Researcher: The target is an oxidoreductase from Gordonibacter, possibly a single domain of it: MKALLIDARWCYGCHGCELACQTEHGMKVGENGIVVTQIGVWPYEDKGGAEKWQHSYLPVPTDQCDACAARTSEGELPTCVKHCFANCLRFGEVEELAKGLTDAKQCLYVIEK

The starting design is an antibody Fv: VH: QVQLVQSGAEVKKPGSSVKVSCKASGGTSLYYMISWVRQAPGQGLEWMGWILIVYGTTNYAQKFQGRVIITADESSNTAYMELNSLKSEDTAVYYCAKQGDPYDDSPDTYNSMSLDIWGQGTMVTVSS VL: DIVLTQTPLSLPVSLGDQASISCRSSQSLVNSFGYTYLHWYLQKPGQSPKLLIYKVSNRASGVPDRFSGSGSGTDFTLKISRVEAEDLGVYFCSQVYYGMRYTFGAGTKLELK

Co-folded model of the target and the binder:
């Protein structure tokens, strides 16, 4: 099974992956195979009493994601991975990517198609 | 090739504000991340913050949080840096600089997060 | 914030000398995907900085092969095998890490004896 490994610590919300996916697949305005979700913004107090802010981004594949089959069948990276400004995306087999889950805010999204 | 052209030099009094512009030209991509970096006379480089022109998303260095406002006009491909409550210590050359663009298919720098193209700089002098 | 410490701050040379400039980071710059976003810039008098080396050791387009970068973790070096007059100026190391925040070293002035 194919998956996308996402390092949310590095994602800064540039939306490059969305534009790349939409362009590669000829998708209409309002459609996309990946969506950058903003998580936040809000203040909170940590256990030590310091004021902190929740403000992060997470790119999440949609039902329209096909693992970029046309590119990956040719040995190319998925277009979202190639065009990630922060290099926060990796693509591959679930089992191999899972070995890379060694840090906080890393997410593994399994792609059905 | 993309070029970054900045507004002209400015002389300001303490307590006032300055707004410097940075226009990107010569390219067709709307995916510009513009950083602002300043350099006091005889001193090093100091990153102030960046903006994503298309989305208006900003990130500021902690030192400038609350005093700097970075904005953009997507239709003109122009970023602006406004620095408020000016002090003599803010006398510097202010540069804008651009991260590489993945759509130009430049494998050298496009996803390195380096600042590969710089504006000519804008001298801002703060004196009473 | 990550602090970059450059040494020396001033490096007097004769043309044809080998030059070596150190950049030390207050913490490791290797991210969870194994990338290190440590860059070198050259600023000649009266000019804007120009990208010289990116990601530790990669020469930017048009940069002569007498320039080389090396290092890992916290310790990085820029070397010039044979200094030419056009190489004179101030060299800055720079980094980007978690949160997409840039910092610069204080600079090393390469100047004639």
């Amino acid at each position: 099974m194919k998956a996308l490994l996402i390092d949310a610590r590095w994602c800064y919300g540039c939306h490059g992956c969305e534009l790349a996916c939409q362009t590669e697949h000829g998708m209409k305005v309002g459609e996309n195979g990946i969506v950058v979700t903003q998580i936040g913004v809000w203040p909170y107090e940590d256990k030590g009493g310091a004021e902190k802010w929740q403000h992060s981004y997470l790119p999440v594949p949609t039902d329209q994601c096909d693992a970029c089959a046309a590119r990956t069948s040719e040995g190319e990276l998925p277009t979202c991975v190639k065009h990630c400004f922060a290099n926060c995306l990796r693509f591959g087999e679930v089992e191999e990517l899972a070995k890379g889950l060694t840090d906080a805010k890393q997410c593994l999204y399994v792609i059905e198609k | 090739q993309v070029q970054l052209v900045q507004s002209g030099a400015e002389v300001k009094k303490p307590g006032s504000s300055v707004k410097v512009s940075c226009k990107a030209s010569g390219g067709t991509s709307l995916y510009y991340m513009i950083s602002w970096v300043r350099q006091a006379p005889g001193q090093g480089l100091e990153w102030m913050g960046w903006i994503l022109i298309v989305y208006g998303t900003t990130n500021y260095a902690q030192k400038f949080q609350g005093r700097v406002i970075i904005t953009a006009d997507e239709s003109s491909n122009t970023a602006y840096m406004e620095l408020n409550s000016l002090k003599s210590e803010d006398t510097a050359v202010y540069y804008c600089a651009k991260q590489g663009d993945p759509y130009d298919d430049s494998p050298d720098t496009y996803n390195s997060m380096s600042l590969d193209i710089w504006g000519q700089g804008t001298m801002v002098t703060v004196s009473s | 914030d990550i602090v970059l410490t450059q040494t020396p701050l001033s490096l007097p040379v004769s043309l044809g000398d080998q030059a070596s400039i150190s950049c030390r980071s207050s913490q490791s710059l290797v991210n969870s995907f194994g990338y290190t976003y440590l860059h070198w810039y050259l600023q000649k008098p009266g000019q804007s900085p120009k990208l010289l080396i990116y990601k530790v050791s990669n020469r930017a387009s048009g940069v002569p092969d007498r320039f080389s970068g090396s290092g890992s973790g916290t310790d990085f070096t820029l070397k010039i095998s044979r200094v030419e007059a056009e190489d004179l100026g101030v060299y800055f190391c720079s980094q980007v890490y978690y949160g997409m925040r840039y910092t610069f070293g204080a600079g090393t002035k390469l100047e004639l004896k």

Modeller: Every structure and outcome here is a computed prediction, and none is a laboratory measurement.

Researcher: Numbering sequentially along each chain, with H: for heavy and L: for light, what do H:D101N and H:M113L do in CDR-H3?

Modeller: Predicted affinity is essentially unchanged, so the starting design remains the incumbent. Neither Asp nor Asn at H:101 touches the target steadily. H:Met113 rests on the target's Ala86, whereas leucine only grazes Trp10, Phe85 and Ala86.

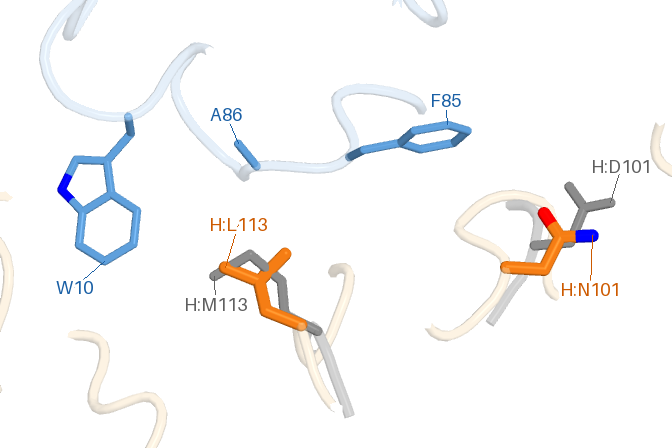
H:M113L and H:D101N near the target's Trp10, Phe85 and Ala86, with old side chains gray, new ones orange and target residues blue. Here and below, any dashes link polar atoms that lie close in one sampled model; the text counts only contacts that most of the models share.

Researcher: What about H:P102F with H:Y110F, in the same loop?

Modeller: The candidate ranks about level and is not kept. Position H:102 has no stable contact either way. H:Phe110 reaches the target's Leu77 and Val81, which the tyrosine does not, but that hydrophobic contact brings the pair no net benefit.

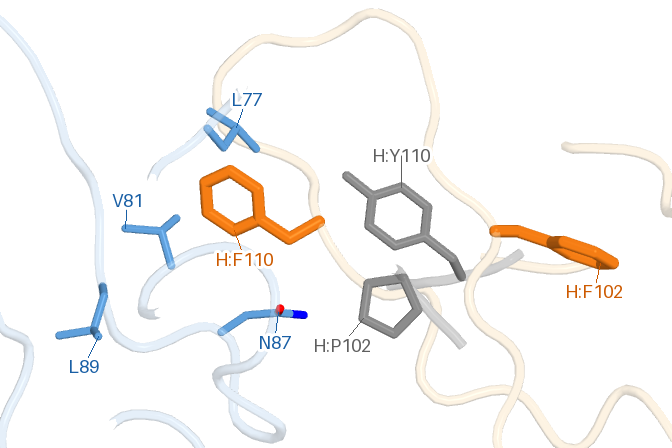
H:Y110F and H:P102F near the target's Leu77 and Val81, with the old binder overlaid on the new pose.

Researcher: And H:D101N together with L:N31H, in CDR-L1?

Modeller: Predicted affinity rises, and this becomes the incumbent. H:Asn101 now lies against the target's Phe85, where the aspartate has no lasting contact. L:His31 meets the target's Trp10, as the asparagine does. A neutral amide and a small ring may suit these aromatic neighbours, though this candidate alone cannot divide the credit.

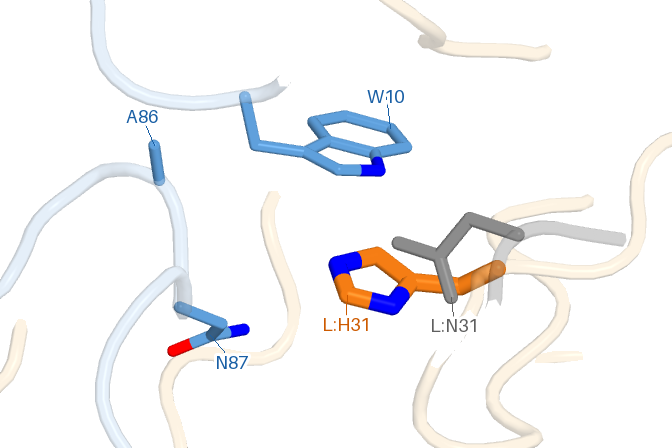
L:N31H beside the target's Trp10, Ala86 and Asn87.

Researcher: What if L:H31N restores the asparagine, leaving H:Asn101 in place?

Modeller: The reversal is disfavored by the calculation, so histidine stays. Both residues touch the target's Trp10, and the candidate even adds a hydrogen bond from H:Asn111 to the target's Lys82 backbone. The histidine therefore contributes in this background, perhaps because its ring fits the indole better than an amide does.

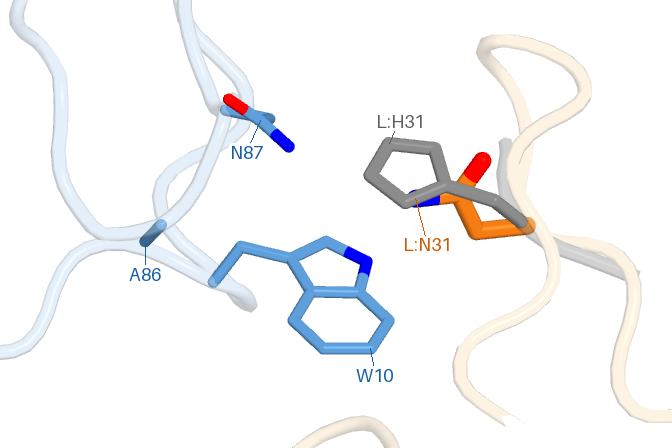
L:H31N beside the target's Trp10, Ala86 and Asn87.

Researcher: How does L:H31D fare with H:Y110I?

Modeller: It ranks worse than the incumbent. L:Asp31 trades the target's Trp10 for a salt bridge to Arg90, and H:Ile110 gains contact with Leu77 and Arg90. Meanwhile H:Asn101 leaves Phe85, and L:Ser32 loses its hydrogen bond to Asp7. The new contacts seem not to repay those losses, though either substitution could be responsible.

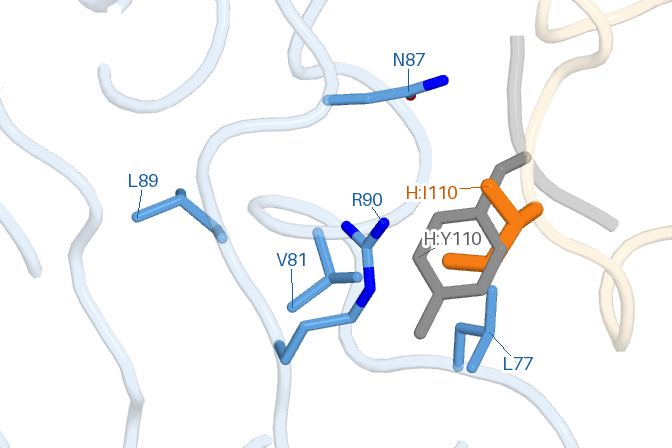
H:Y110I near the target's Leu77, Val81 and Arg90.

Researcher: What does L:S32N do in CDR-L1?

Modeller: The ranking hardly moves, and serine stays. Asparagine preserves the hydrogen bond to the target's Asp7, and H:Asn111 gains one to Asn87. Either small donor appears able to serve the aspartate.

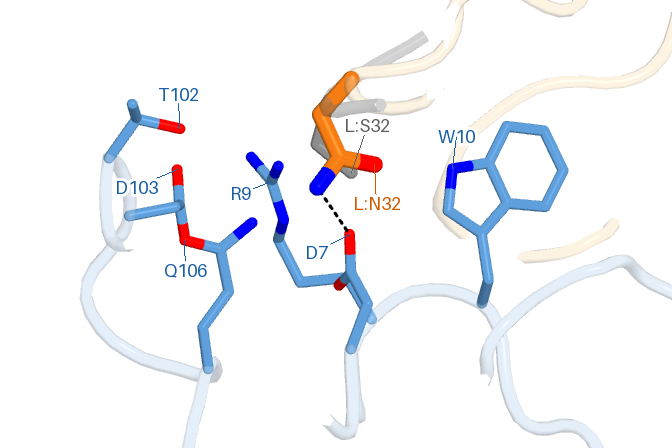
L:S32N near the target's Asp7, Arg9 and Gln106.

Researcher: How about a larger ring in that loop, L:H31W?

Modeller: Predicted affinity falls sharply. Tryptophan still contacts the target's Trp10, but L:Tyr98 loses its hydrogen bond to Arg9. The site may have room for histidine's ring while the bulkier indole disturbs its neighbours.

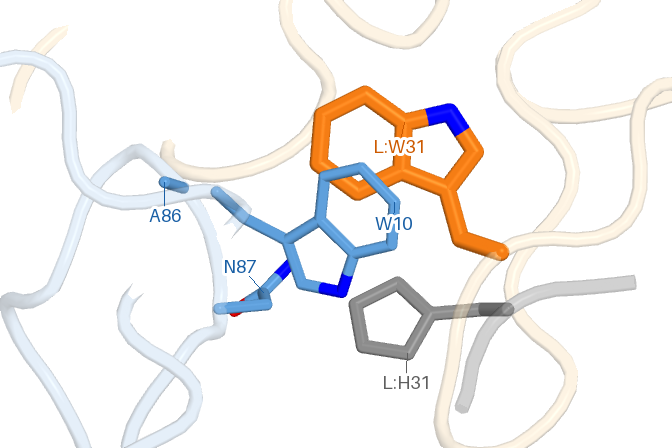
L:H31W beside the target's Trp10, Ala86 and Asn87.

Researcher: And H:Y55W, in CDR-H2?

Modeller: That is computed to be roughly neutral and is not adopted. Both rings lie against the target's His15. New contacts from H:Asn111 to Asn87 and from L:Met100 to Trp10 bring no evident advantage.

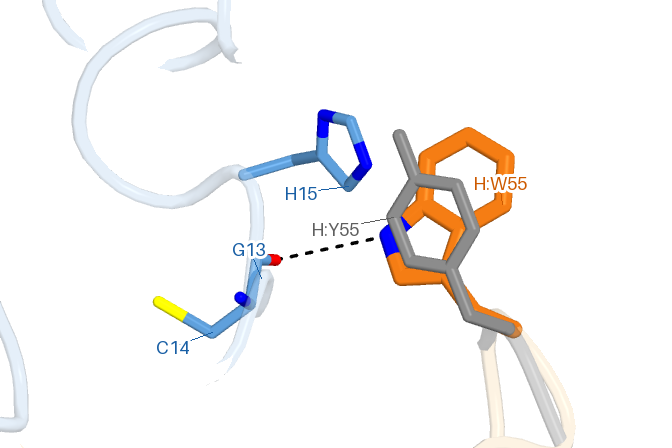
H:Y55W near the target's Cys14 and His15, with the old binder overlaid on the new pose.

Researcher: What comes of combining H:D105W and H:T109F in CDR-H3 with L:S32N?

Modeller: A predicted loss. H:Trp105 reaches the target's His83, but H:Pro102 and H:Tyr103 lose that same residue, and H:Asn101 loses Phe85. H:Phe109 finds no steady partner, while L:Asn32 keeps the bond to Asp7. Since L:S32N alone is neutral, the added heavy-chain bulk is the likelier cause.

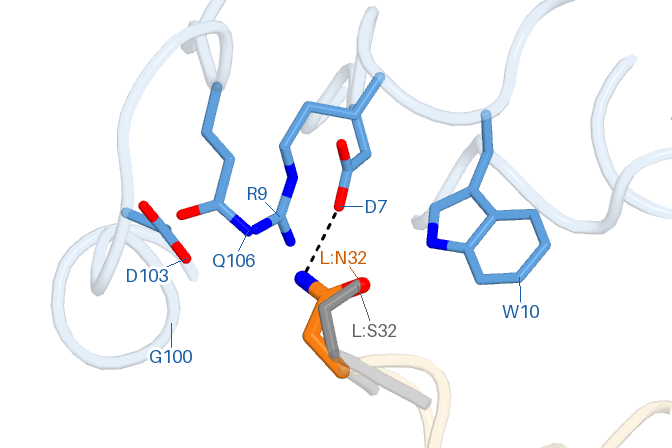
L:S32N near the target's Asp7, Arg9 and Asp103.

Researcher: What happens when H:Y103F removes a hydroxyl from CDR-H3?

Modeller: The calculation favors it, making it the new incumbent. Tyrosine touches only the target's His83, whereas phenylalanine nestles among Gly16, Leu19, Ala20, His83 and Phe85. This patch is largely nonpolar, so the ring can plausibly settle in more easily with no hydroxyl to bury. H:Leu30 also gains contact with Leu19, H:Tyr31 with His15, and H:Gln99 hydrogen-bonds to Tyr12.

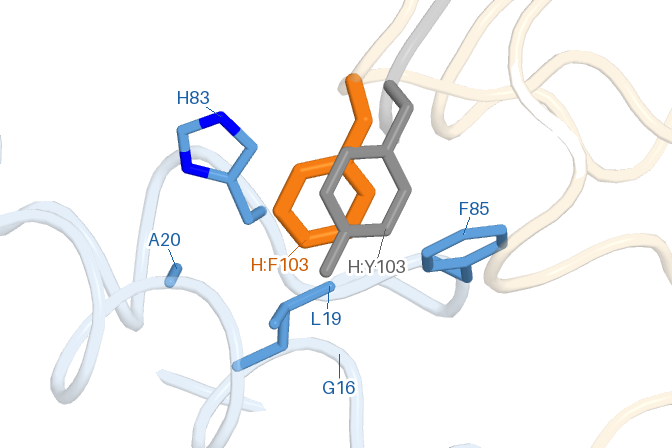
H:Y103F among the target's Gly16, Leu19, Ala20, His83 and Phe85, with the old binder overlaid on the new pose.

Researcher: How do H:G100E, L:F33H and L:Y97F fare together?

Modeller: They are computed to be unfavorable. In CDR-L1, L:His33 keeps the target's Asn87 and Arg90, including a backbone hydrogen bond to the latter, but loses phenylalanine's contacts with Leu5, Asp7, Cys88 and Leu89. H:Glu100 gives up glycine's faint contact with Phe85, while L:Phe97 stays on Trp10. The smaller, more polar ring at L:33 is a plausible cause, but it is not isolated.

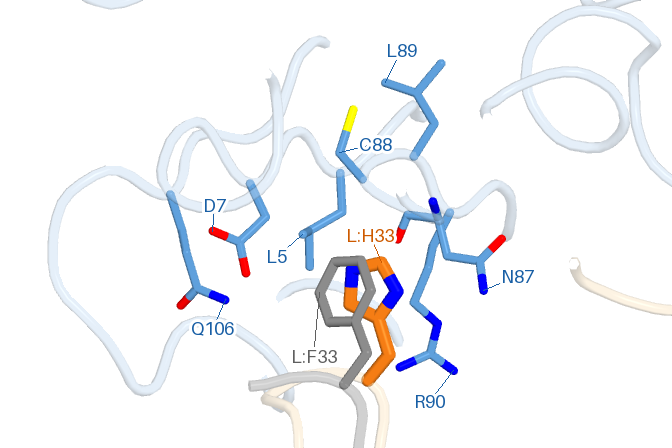
L:F33H near the target's Leu5, Asp7, Asn87, Leu89 and Arg90.

Researcher: What about H:F103R with L:Y35F?

Modeller: Predicted affinity falls. The pose shifts, and arginine holds none of the patch that H:Phe103 covers. In CDR-L1, residue L:35 moves from the target's Asn87 to Arg90. A charge probably suits the nonpolar patch poorly, although the light-chain substitution may share the blame.

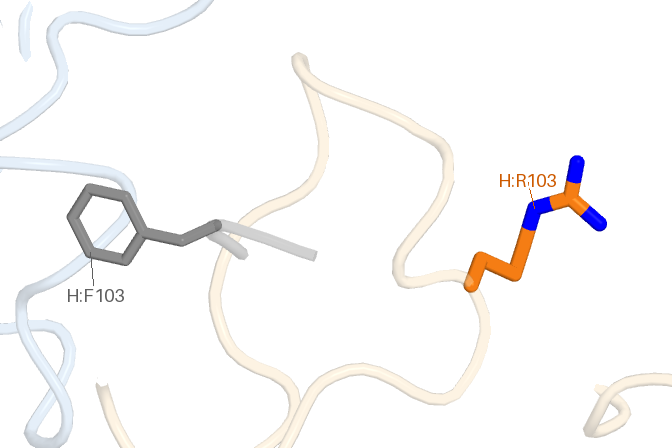
H:F103R with the old binder overlaid on the new pose and no target residue close enough to draw.

Researcher: And L:Y97D, in CDR-L3?

Modeller: It ranks about even, so the incumbent stands. Aspartate only brushes the target's Trp10, which the tyrosine lies against, and L:Tyr37 loses its hydrogen bond to the Ala86 backbone. The contacts do not explain this tolerance, but the ring at L:97 seems dispensable.

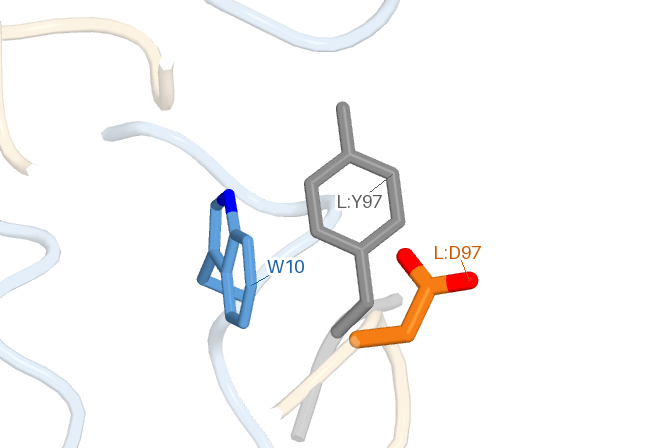
L:Y97D beside the target's Trp10.

Researcher: What do H:L30I in CDR-H1, H:G100A in CDR-H3 and L:R101P in CDR-L3 do together?

Modeller: They give a predicted gain, and all three join the incumbent. None of the new residues touches the target steadily, and H:30 actually loses Leu19. Elsewhere, H:Tyr31 exchanges its His15 contact for hydrogen bonds to the target's Cys14 and Gly16 backbones, and H:Met33 gains Phe85, while contacts from H:Gln99 and L:Met100 to Tyr12 disappear. Alanine and proline restrict the backbone, so the effect may come through loop shape, but no single substitution can be credited.

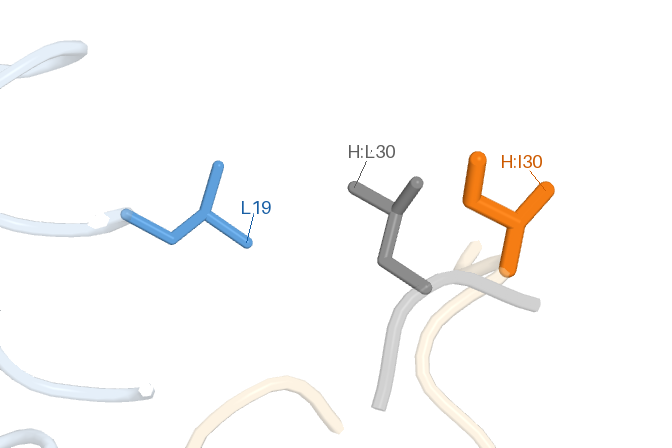
H:L30I beside the target's Leu19.

Researcher: How does the calculation treat H:N101L, L:Y35N and L:Y37A?

Modeller: It strongly disfavors them. L:Tyr37, in CDR-L1, lies against the target's Trp10 and hydrogen-bonds to Asn87 and the Ala86 backbone, and alanine does none of this. L:Asn35 retains only a trace of the Asn87 contact, while H:Leu101 stays on Phe85. The pose shifts and H:Tyr31 loses its backbone partners. Shrinking the tyrosines may remove an anchor, though the substitutions are not separated here.

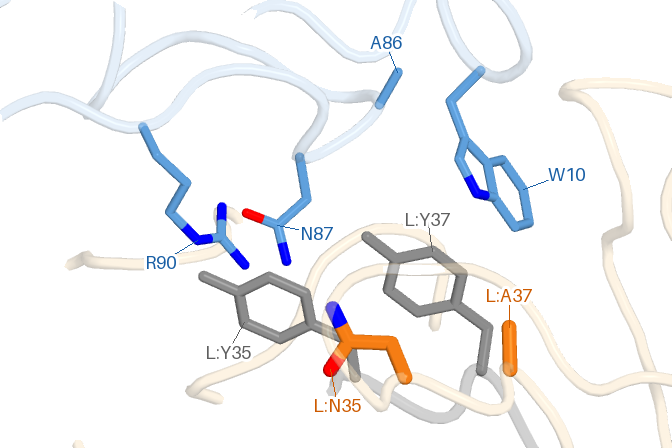
L:Y37A and L:Y35N near the target's Trp10, Ala86, Asn87 and Arg90.

Researcher: What does L:Y98I do in CDR-L3?

Modeller: The candidate ranks far worse. Tyrosine touches the target's Arg9 and Trp10 and hydrogen-bonds to Arg9, whereas isoleucine keeps only Trp10. H:Met113 also loses Tyr12, Phe85 and Ala86. A short aliphatic side chain apparently cannot replace the ring's reach and hydroxyl.

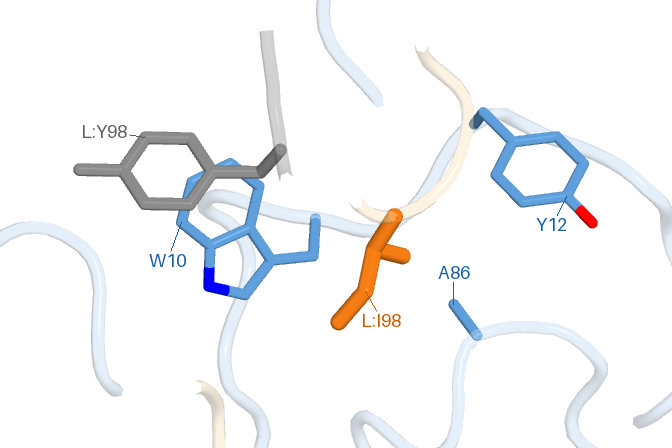
L:Y98I near the target's Trp10, Tyr12 and Ala86, with the old binder overlaid on the new pose.

Researcher: And L:Y37S on its own?

Modeller: That brings a large predicted loss. Serine has a hydroxyl but makes no steady contact, presumably being too short to reach the target's Trp10, Ala86 or Asn87. The pose shifts, H:Tyr31 loses its bonds to Cys14 and Gly16, and H:Asn101 leaves Phe85. This single substitution suggests that L:Tyr37 helps hold the whole arrangement together.

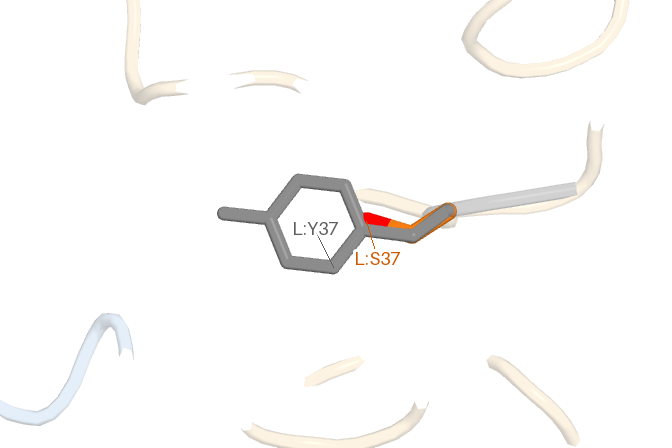
L:Y37S with the old binder overlaid on the new pose and no target residue close enough to draw.

Researcher: Which design ranks best overall?

Modeller: The one carrying H:L30I, H:G100A, H:D101N, H:Y103F, L:N31H and L:R101P: VH: QVQLVQSGAEVKKPGSSVKVSCKASGGTSIYYMISWVRQAPGQGLEWMGWILIVYGTTNYAQKFQGRVIITADESSNTAYMELNSLKSEDTAVYYCAKQANPFDDSPDTYNSMSLDIWGQGTMVTVSS VL: DIVLTQTPLSLPVSLGDQASISCRSSQSLVHSFGYTYLHWYLQKPGQSPKLLIYKVSNRASGVPDRFSGSGSGTDFTLKISRVEAEDLGVYFCSQVYYGMPYTFGAGTKLELK

It ranks far better than the start, and its predicted interface is moderately confident.

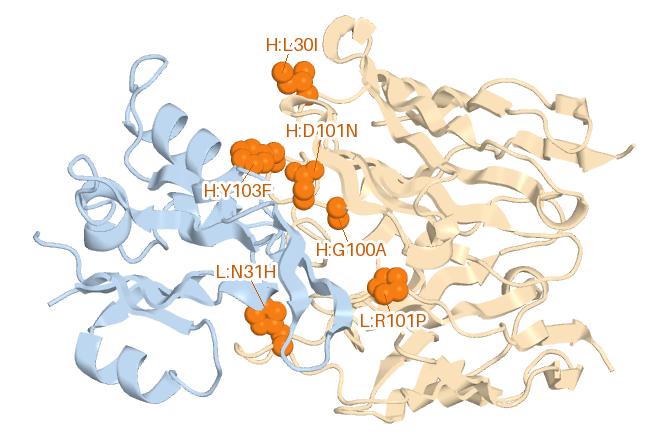
The final complex, with the target pale blue, the binder pale orange and the side chains that differ from the start as orange spheres.

Researcher: What does this target want from a binder?

Modeller: Around the target's Arg9, Trp10, Ala86 and Asn87, the predictions favor rings that also hydrogen-bond. That means tyrosine at L:37 and L:98, and histidine at L:31, which in the final model touches Trp10 and bonds to the Ala86 and Asn87 backbones. On the patch formed by Gly16, Leu19, Ala20, His83 and Phe85, they favor a nonpolar ring, H:Phe103, with H:Asn101 and H:Tyr31 alongside. Less certainly, they favor phenylalanine at L:33, against the target's Leu5, Leu89 and Arg90. A small donor at L:32 suffices for Asp7, and H:55 and L:97 tolerate the substitutions tried.

The predictions argue against shortening L:Tyr37 or L:Tyr98, and against asparagine or tryptophan at L:31. From combined substitutions only, they also caution against charge at L:31 or H:103, and against extra CDR-H3 bulk that displaces existing contacts with the target's His83 and Phe85.